Interviewer: The target is a bacterial sulfurtransferase: MQPLQVAAGVATVGELEVIELLDRGAALVDTRVPDSRSGVSLPGAVNIPHDDIVERKGELDTARTTIVFCNGPQCPQSPDAIRKLIDAGYPASALAYYRGGLHDWATLGFPLASV

The starting minibinder is: DEEEEEEGPSGFWRRIRRRFRRLMRRLLRKFGEDEAARIAEEARARGLSARELARRLLSNPSLRRAAERIAGPSSLFEYKFRAIADAFAQYLMQ

This is the structural model for those sequences.
């Protein structure tokens, strides 16, 4: 199980908070590598694998919250992405960790997107 | 619930929020509204986050029973229950 807090200053969020943030225009980033995705993601997610996220951080907007997720609480990909972004100077306050990930989202019956 | 007539992402997320709320209200009725209110009040008084409350709810036998009635018996129930407890904690702390 990944820790509840992956880095100082980065909020850990649940499904309701994800929904509210997205309603307010937050970005949603699926940090899974292709082999981990099983052909589905959350609606509106952009896939930036955790290995590439520092190289591609220019695609992110520090003026809005970026929610990062992967498969679920045992999945290390989004914690890794967060730590890499922090180490590269990305503001922690602009990140949110959706720990429940794809699996909890699906378990609760929320819609998925094909990828 | 297609509020797509209002065009835009807020209609989509309102539908998802409504689905979430319906599931949580079913769970609340099985769990007990008075007990849920006491738990939420105590959690706020202690300054617990929704995540901390969820951890405590995993050991609550009334919530386990209520979740089982809604989700049904399953070899995967423990994984489902963790997700359900997390969601219920979020709902109670709103």
């Amino acid at each position: 199980m990944q820790p509840l807090q992956v880095a100082a200053g980065v909020a850990t969020v649940g499904e309701l908070e994800v929904i509210e943030l997205l309603d307010r225009g937050a970005a949603l980033v699926d940090t899974r590598v292709p082999d981990s995705r099983s052909g589905v993601s959350l609606p509106g997610a952009v896939n930036i694998p955790h290995d590439d996220i520092v190289e591609r951080k220019g695609e992110l907007d520090t003026a809005r919250t970026t929610i990062v997720f992967c498969n679920g609480p045992q999945c290390p990909q989004s914690p890794d992405a967060i730590r890499k972004l922090i180490d590269a100077g990305y503001p922690a306050s602009a990140l949110a960790y959706y720990r429940g990930g794809l699996h909890d989202w699906a378990t609760l019956g929320f819609p998925l997107a094909s990828v | 619930d297609e509020e797509e007539e209002e065009e835009g992402p807020s209609g989509f997320w309102r539908r998802i929020r409504r689905r979430f709320r319906r599931l949580m209200r079913r769970l609340l009725r099985k769990f007990g509204e008075d007990e849920a209110a006491r738990i939420a009040e105590e959690a706020r008084a202690r300054g617990l986050s929704a995540r901390e409350l969820a951890r405590r709810l995993l050991s609550n036998p009334s919530l386990r029973r209520a979740a089982e009635r809604i989700a049904g018996p399953s070899s995967l129930f423990e994984y489902k229950f963790r997700a359900i407890a997390d969601a219920f904690a979020q709902y109670l702390m709103q």

Designer: None of these binders has been made or assayed, so every structure and binding effect is a prediction.

Interviewer: Binder F12 rests against target P43 and P111. Judge the F12A candidate: does predicted binding drop?

Designer: Yes, it drops. Alanine makes no lasting contact, probably because it is too short to reach the prolines. Binder R82 also loses its salt bridge to target D104. F12 stays.

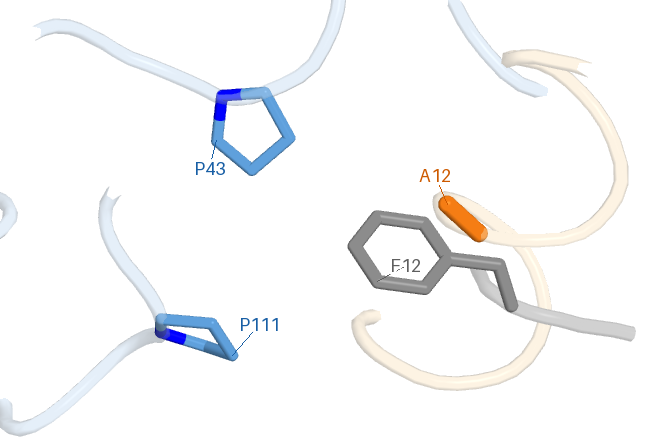
F12A beside target P43 and P111, with the old side chain gray, the new one orange and target residues blue. Here and below, any dashes link polar atoms that lie close in one sampled model; the discussion ignores those that don't recur across predictions.

Interviewer: Binder Y79, in helix 5, has no stable target contact. I'm tempted to drop Y79M from the panel. Would I miss a better binder?

Designer: Yes, keep it; it is predicted to bind better. Methionine packs against target H103, perhaps because a flexible chain settles where a rigid ring cannot. This becomes the working design.

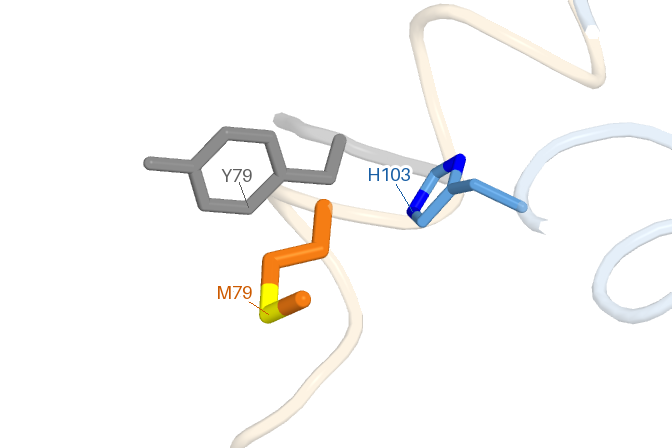
Y79M beside target H103.

Interviewer: Binder Q90 touches target G14 and hydrogen-bonds to E15 and the backbone of E15 and L16. Gain, loss or no change from Q90V?

Designer: A large predicted loss. Valine touches target L16, but its side chain cannot hydrogen-bond, which likely explains the cost. Q90 stays.

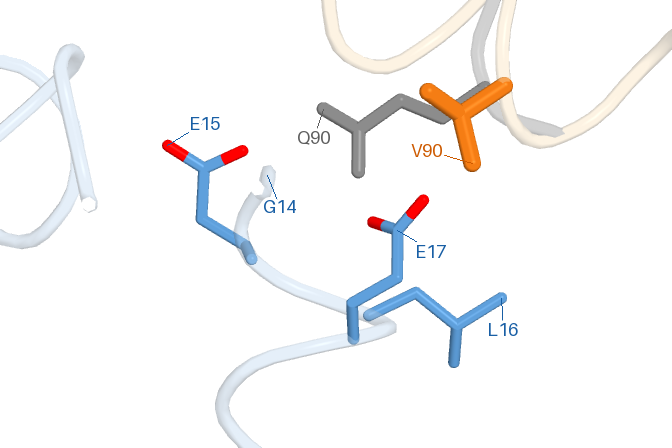
Q90V with target G14, E15, L16 and E17.

Interviewer: Binder L23, in helix 1, leans on target L108. Would L23R make a stronger or weaker candidate?

Designer: Neither; it seems about equivalent in the prediction. Arginine hydrogen-bonds to the backbone of target L108, possibly offsetting the lost packing. The working design is unchanged.

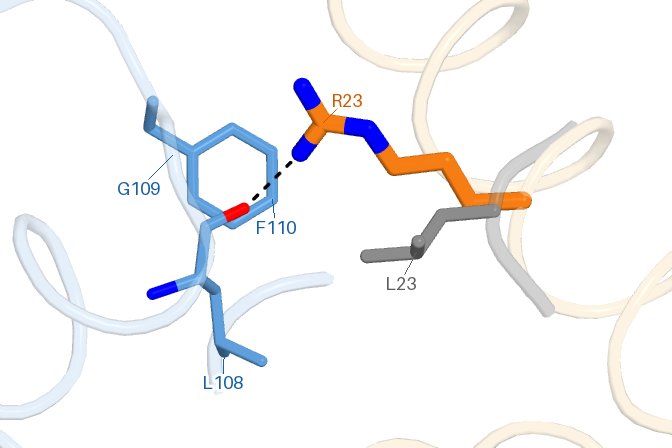
L23R with target L108, G109 and F110.

Interviewer: Binder W13 nestles against target L22, D23, P43 and W105, and binder A83 against target D104 and T107. Judge W13D with A83K: does binding drop?

Designer: Yes, predicted binding drops sharply, and no reliable bound arrangement emerges. Aspartate may forfeit the ring's packing and repel target D23, while lysine may be too long. Their effects can't be separated, and neither is kept.

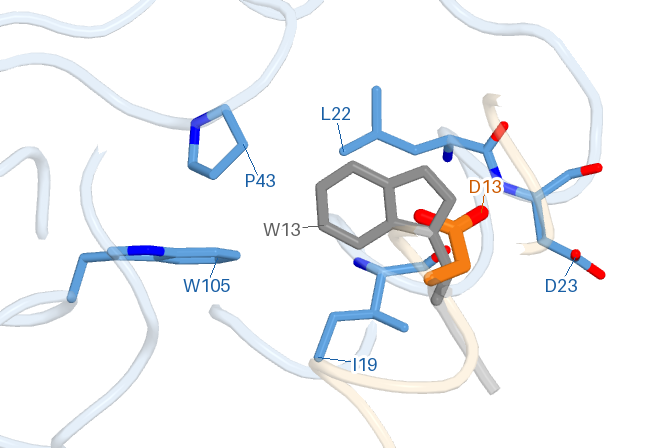
W13D with target I19, L22, D23, P43 and W105.

Interviewer: Binder L76 sits in a loop without lasting target contact. Would skipping L76D mean missing a better binder?

Designer: Yes, keep it; modelled binding improves. Aspartate has no steady partner here either, so the contacts don't explain the gain. L76D joins Y79M in the working design.

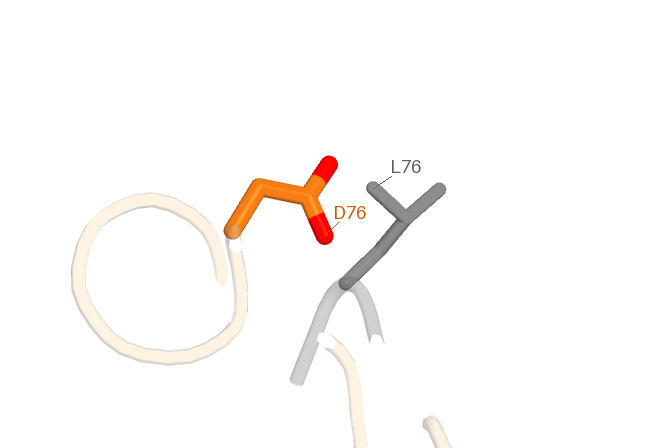
L76D, with no target residue near enough to draw.

Interviewer: Binder L23 touches target L108, while binder D34, in helix 2, makes no regular target contact. Gain, loss or no change from L23R with D34E?

Designer: A predicted loss. Binder R23 bonds to the backbone of target L108, and E34 finds no partner. Binder W13 gains target P43, but binder I16 loses target W105, which may be the cost. Neither substitution is kept.

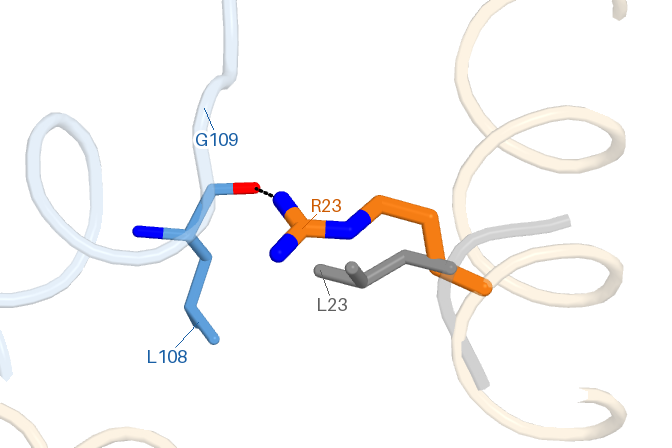
L23R with target L108 and G109.

Interviewer: Would L23R alone, replacing that same leucine against target L108, make the current working design stronger or weaker?

Designer: Weaker, the prediction suggests. The same backbone bond and packing shifts appear, so the decline doesn't require D34E. L23R is roughly neutral without L76D, so its effect seems to depend on the surrounding sequence. It is set aside.

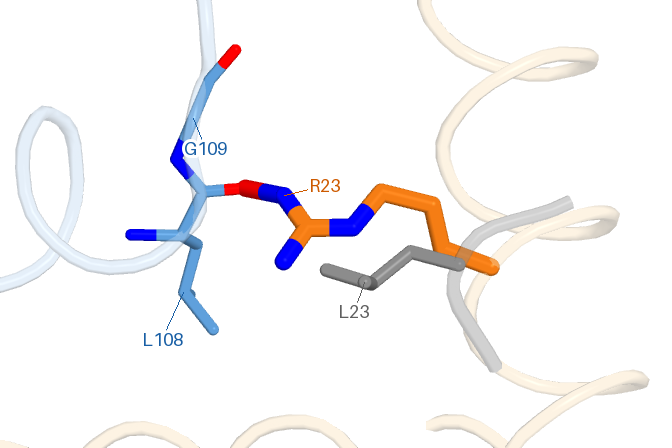
L23R beside target L108 and G109.

Interviewer: Binder R82 touches target P73 and forms a salt bridge with D104; binder L23 still meets target L108. Judge L23K with R82F: does binding drop?

Designer: Yes, computed binding drops steeply. Lysine only grazes target L108, and phenylalanine holds no contact. Losing the salt bridge is a plausible cause, though either substitution could contribute. Both are discarded.

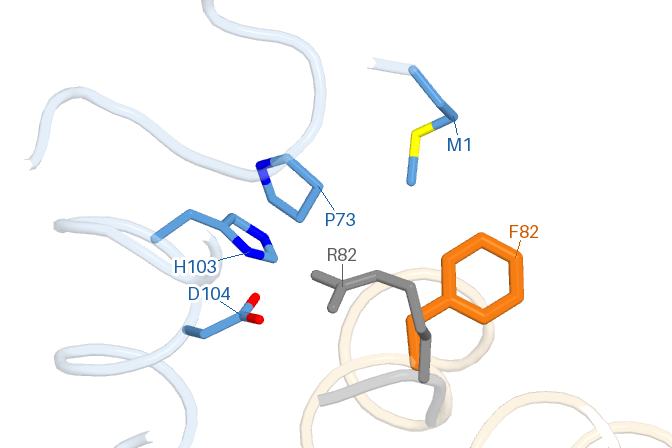
R82F with target M1, P73, H103 and D104.

Interviewer: Binder M79 lies against target H103, and binder A83 against target D104 and T107. I'm tempted to drop M79E with A83L. Would I miss a better binder?

Designer: No, drop it; predicted binding declines greatly. Glutamate touches and hydrogen-bonds to target H103 but sits near the negative D104. Leucine adds target L108, while binder L23 loses it. Charge repulsion, crowding or both may be responsible.

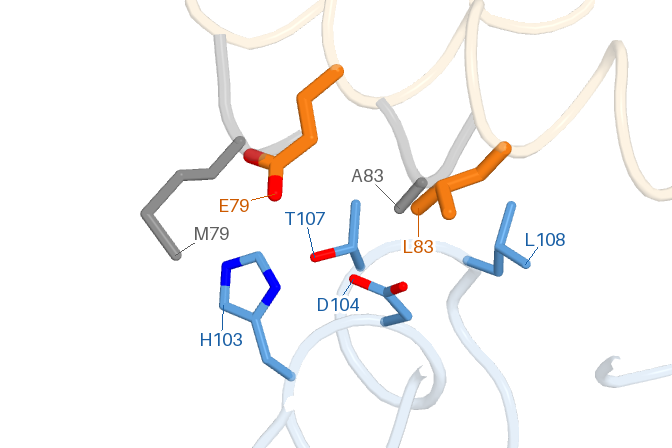
A83L and M79E with target H103, D104, T107 and L108.

Interviewer: Starting from those same contacts, gain, loss or no change from M79Y with A83I?

Designer: A computed loss. Tyrosine hydrogen-bonds to target D104 and isoleucine adds L108, but binder L23, K80 and R82 lose packing contacts. Isoleucine may wedge the surfaces apart, though the pair also undoes the helpful Y79M. Neither carries forward.

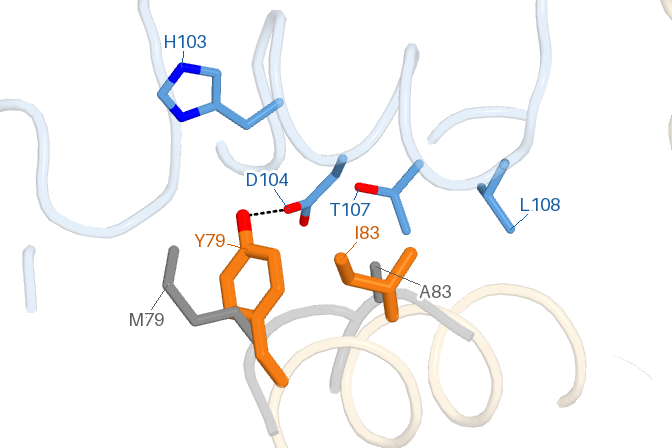
A83I and M79Y with target H103, D104, T107 and L108.

Interviewer: Back to binder R82 and its target partners P73 and D104. Would R82Y be stronger or weaker?

Designer: Much weaker, by prediction. Tyrosine packs against target M1 and P73 and hydrogen-bonds to R99, yet these apparently cannot replace the charge pairing with D104. R82 stays.

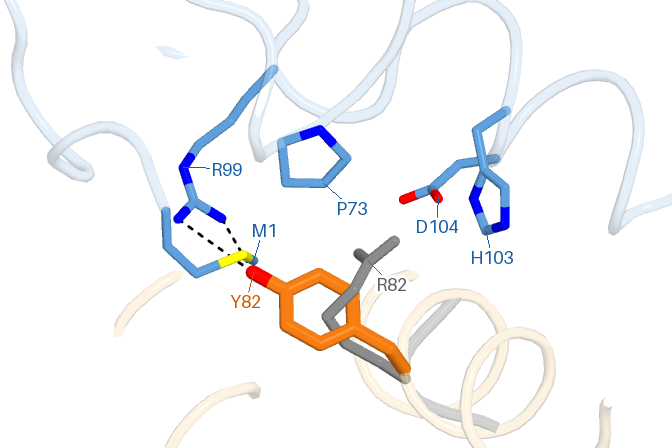
R82Y with target M1, P73, R99, H103 and D104.

Interviewer: Binder L23 and A87 both touch target L108. Judge L23I with A87L: does binding drop?

Designer: Yes, expected binding drops heavily, and the binder's placement is too uncertain to read contacts. Altered branching or added bulk could crowd target L108, but neither substitution is isolated. Both are left out.

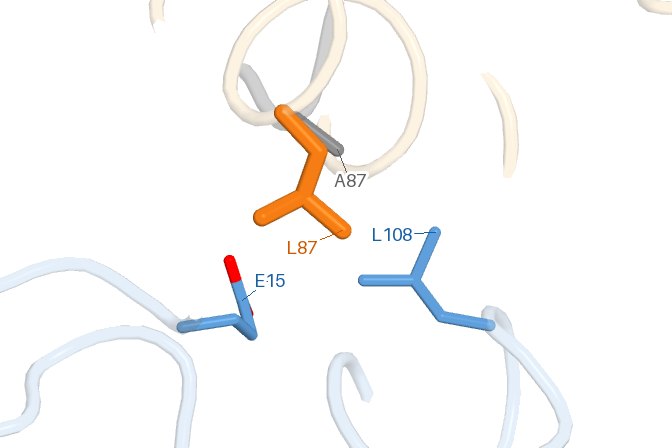
A87L, overlaid on the earlier design's pose, with target E15 and L108.

Interviewer: Binder A83 sits against target D104 and T107. If I drop A83T, do I miss a better binder?

Designer: No, drop it; modelled binding declines sharply. Threonine keeps both contacts, adds target L108 and hydrogen-bonds to D104, so contacts alone don't explain it. Every candidate with a larger residue here fares worse, which suggests limited room.

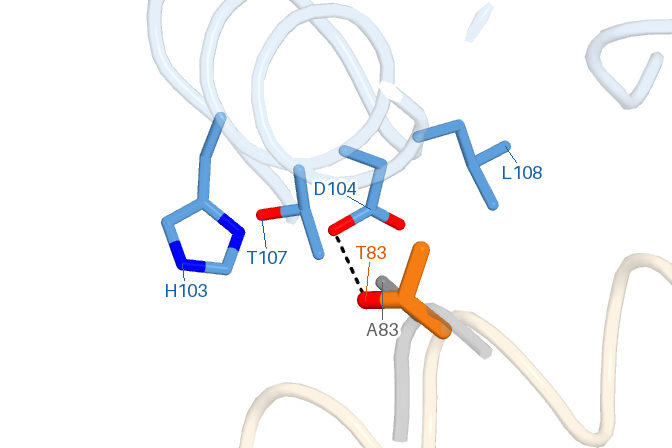
A83T with target H103, D104, T107 and L108.

Interviewer: Binder I16 fits among target I19, W105, F110 and P111, and binder L23 meets target L108. Gain, loss or no change from I16M with L23R?

Designer: A predicted gain, and both enter the working design. Methionine keeps isoleucine's partners, while arginine touches target G109 and hydrogen-bonds to the backbone of L108 and G109. With L23R alone, binder I16 loses target W105; flexible methionine may preserve that packing while arginine settles. How I16M would fare alone is unknown.

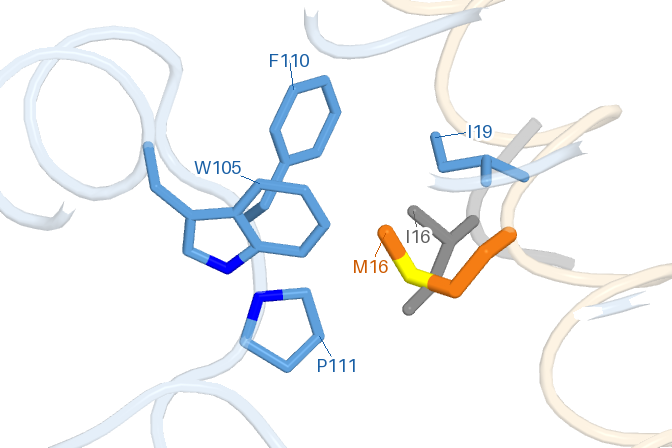
I16M with target I19, W105, F110 and P111.

Interviewer: Binder F12 now touches target P43, and binder R51, in helix 3, touches target L4. Would F12N with R51I be stronger or weaker?

Designer: Far weaker, it seems from the prediction. Isoleucine still reaches target L4, but asparagine has no lasting contact, and binder W13 and F20 lose target I19. The echo of F12A points to the missing ring, without clearing R51I. Neither is kept.

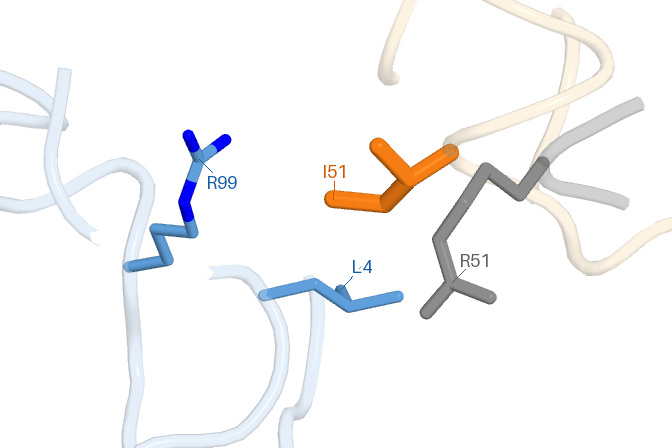
R51I with target L4 and R99.

Interviewer: Binder D76 now hydrogen-bonds to target H103, and binder I84 just brushes target T107 and L108. Judge D76P with I84N: does binding drop?

Designer: Yes, predicted binding drops a long way. Proline loses the hydrogen bond, asparagine only skims target L108, and binder M16 loses target W105 and F110. Proline may distort the loop, or asparagine may unsettle the binder's own packing. Both are rejected.

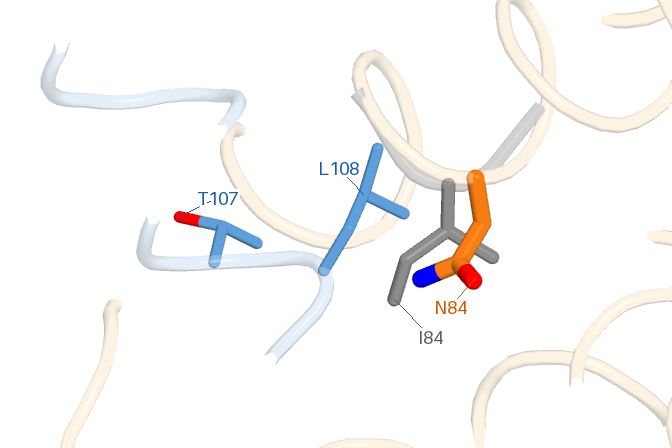
I84N with target T107 and L108.

Interviewer: Which design is best overall?

Designer: The one carrying I16M, L23R, L76D and Y79M. It has a confidently modelled interface and is predicted to bind far better than the start: DEEEEEEGPSGFWRRMRRRFRRRMRRLLRKFGEDEAARIAEEARARGLSARELARRLLSNPSLRRAAERIAGPSSDFEMKFRAIADAFAQYLMQ

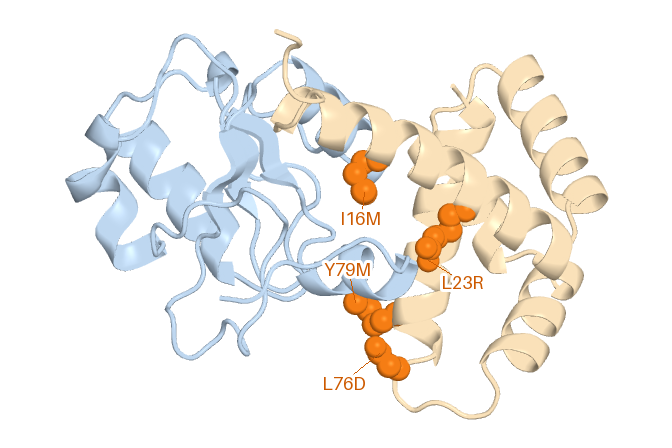
The final complex, with the target pale blue, the binder pale orange and side chains that differ from the start as orange spheres.

Interviewer: What does this target want from a binder?

Designer: On binder helix 1, the predictions favor large hydrophobic side chains. F12, W13, M16 and F20 cover the target patch around I19, P43, W105, F110 and P111, though F20's role rests on contacts alone. Binder R23 reaches the target backbone, but among these candidates it brings a gain only alongside M16.

On helix 5, they favor a positive R82 for target D104, a hydrogen-bonding Q90 for target E15 and L16, and a flexible M79, which ends up against target M1 and P73. Small alanine suits binder position 83 and, less certainly, 87. Aspartate suits loop position 76, near target H103.

They argue against removing helix 1's aromatic rings, trading binder R82 or Q90 for aromatic or greasy residues, and enlarging binder A83, even when that adds contacts.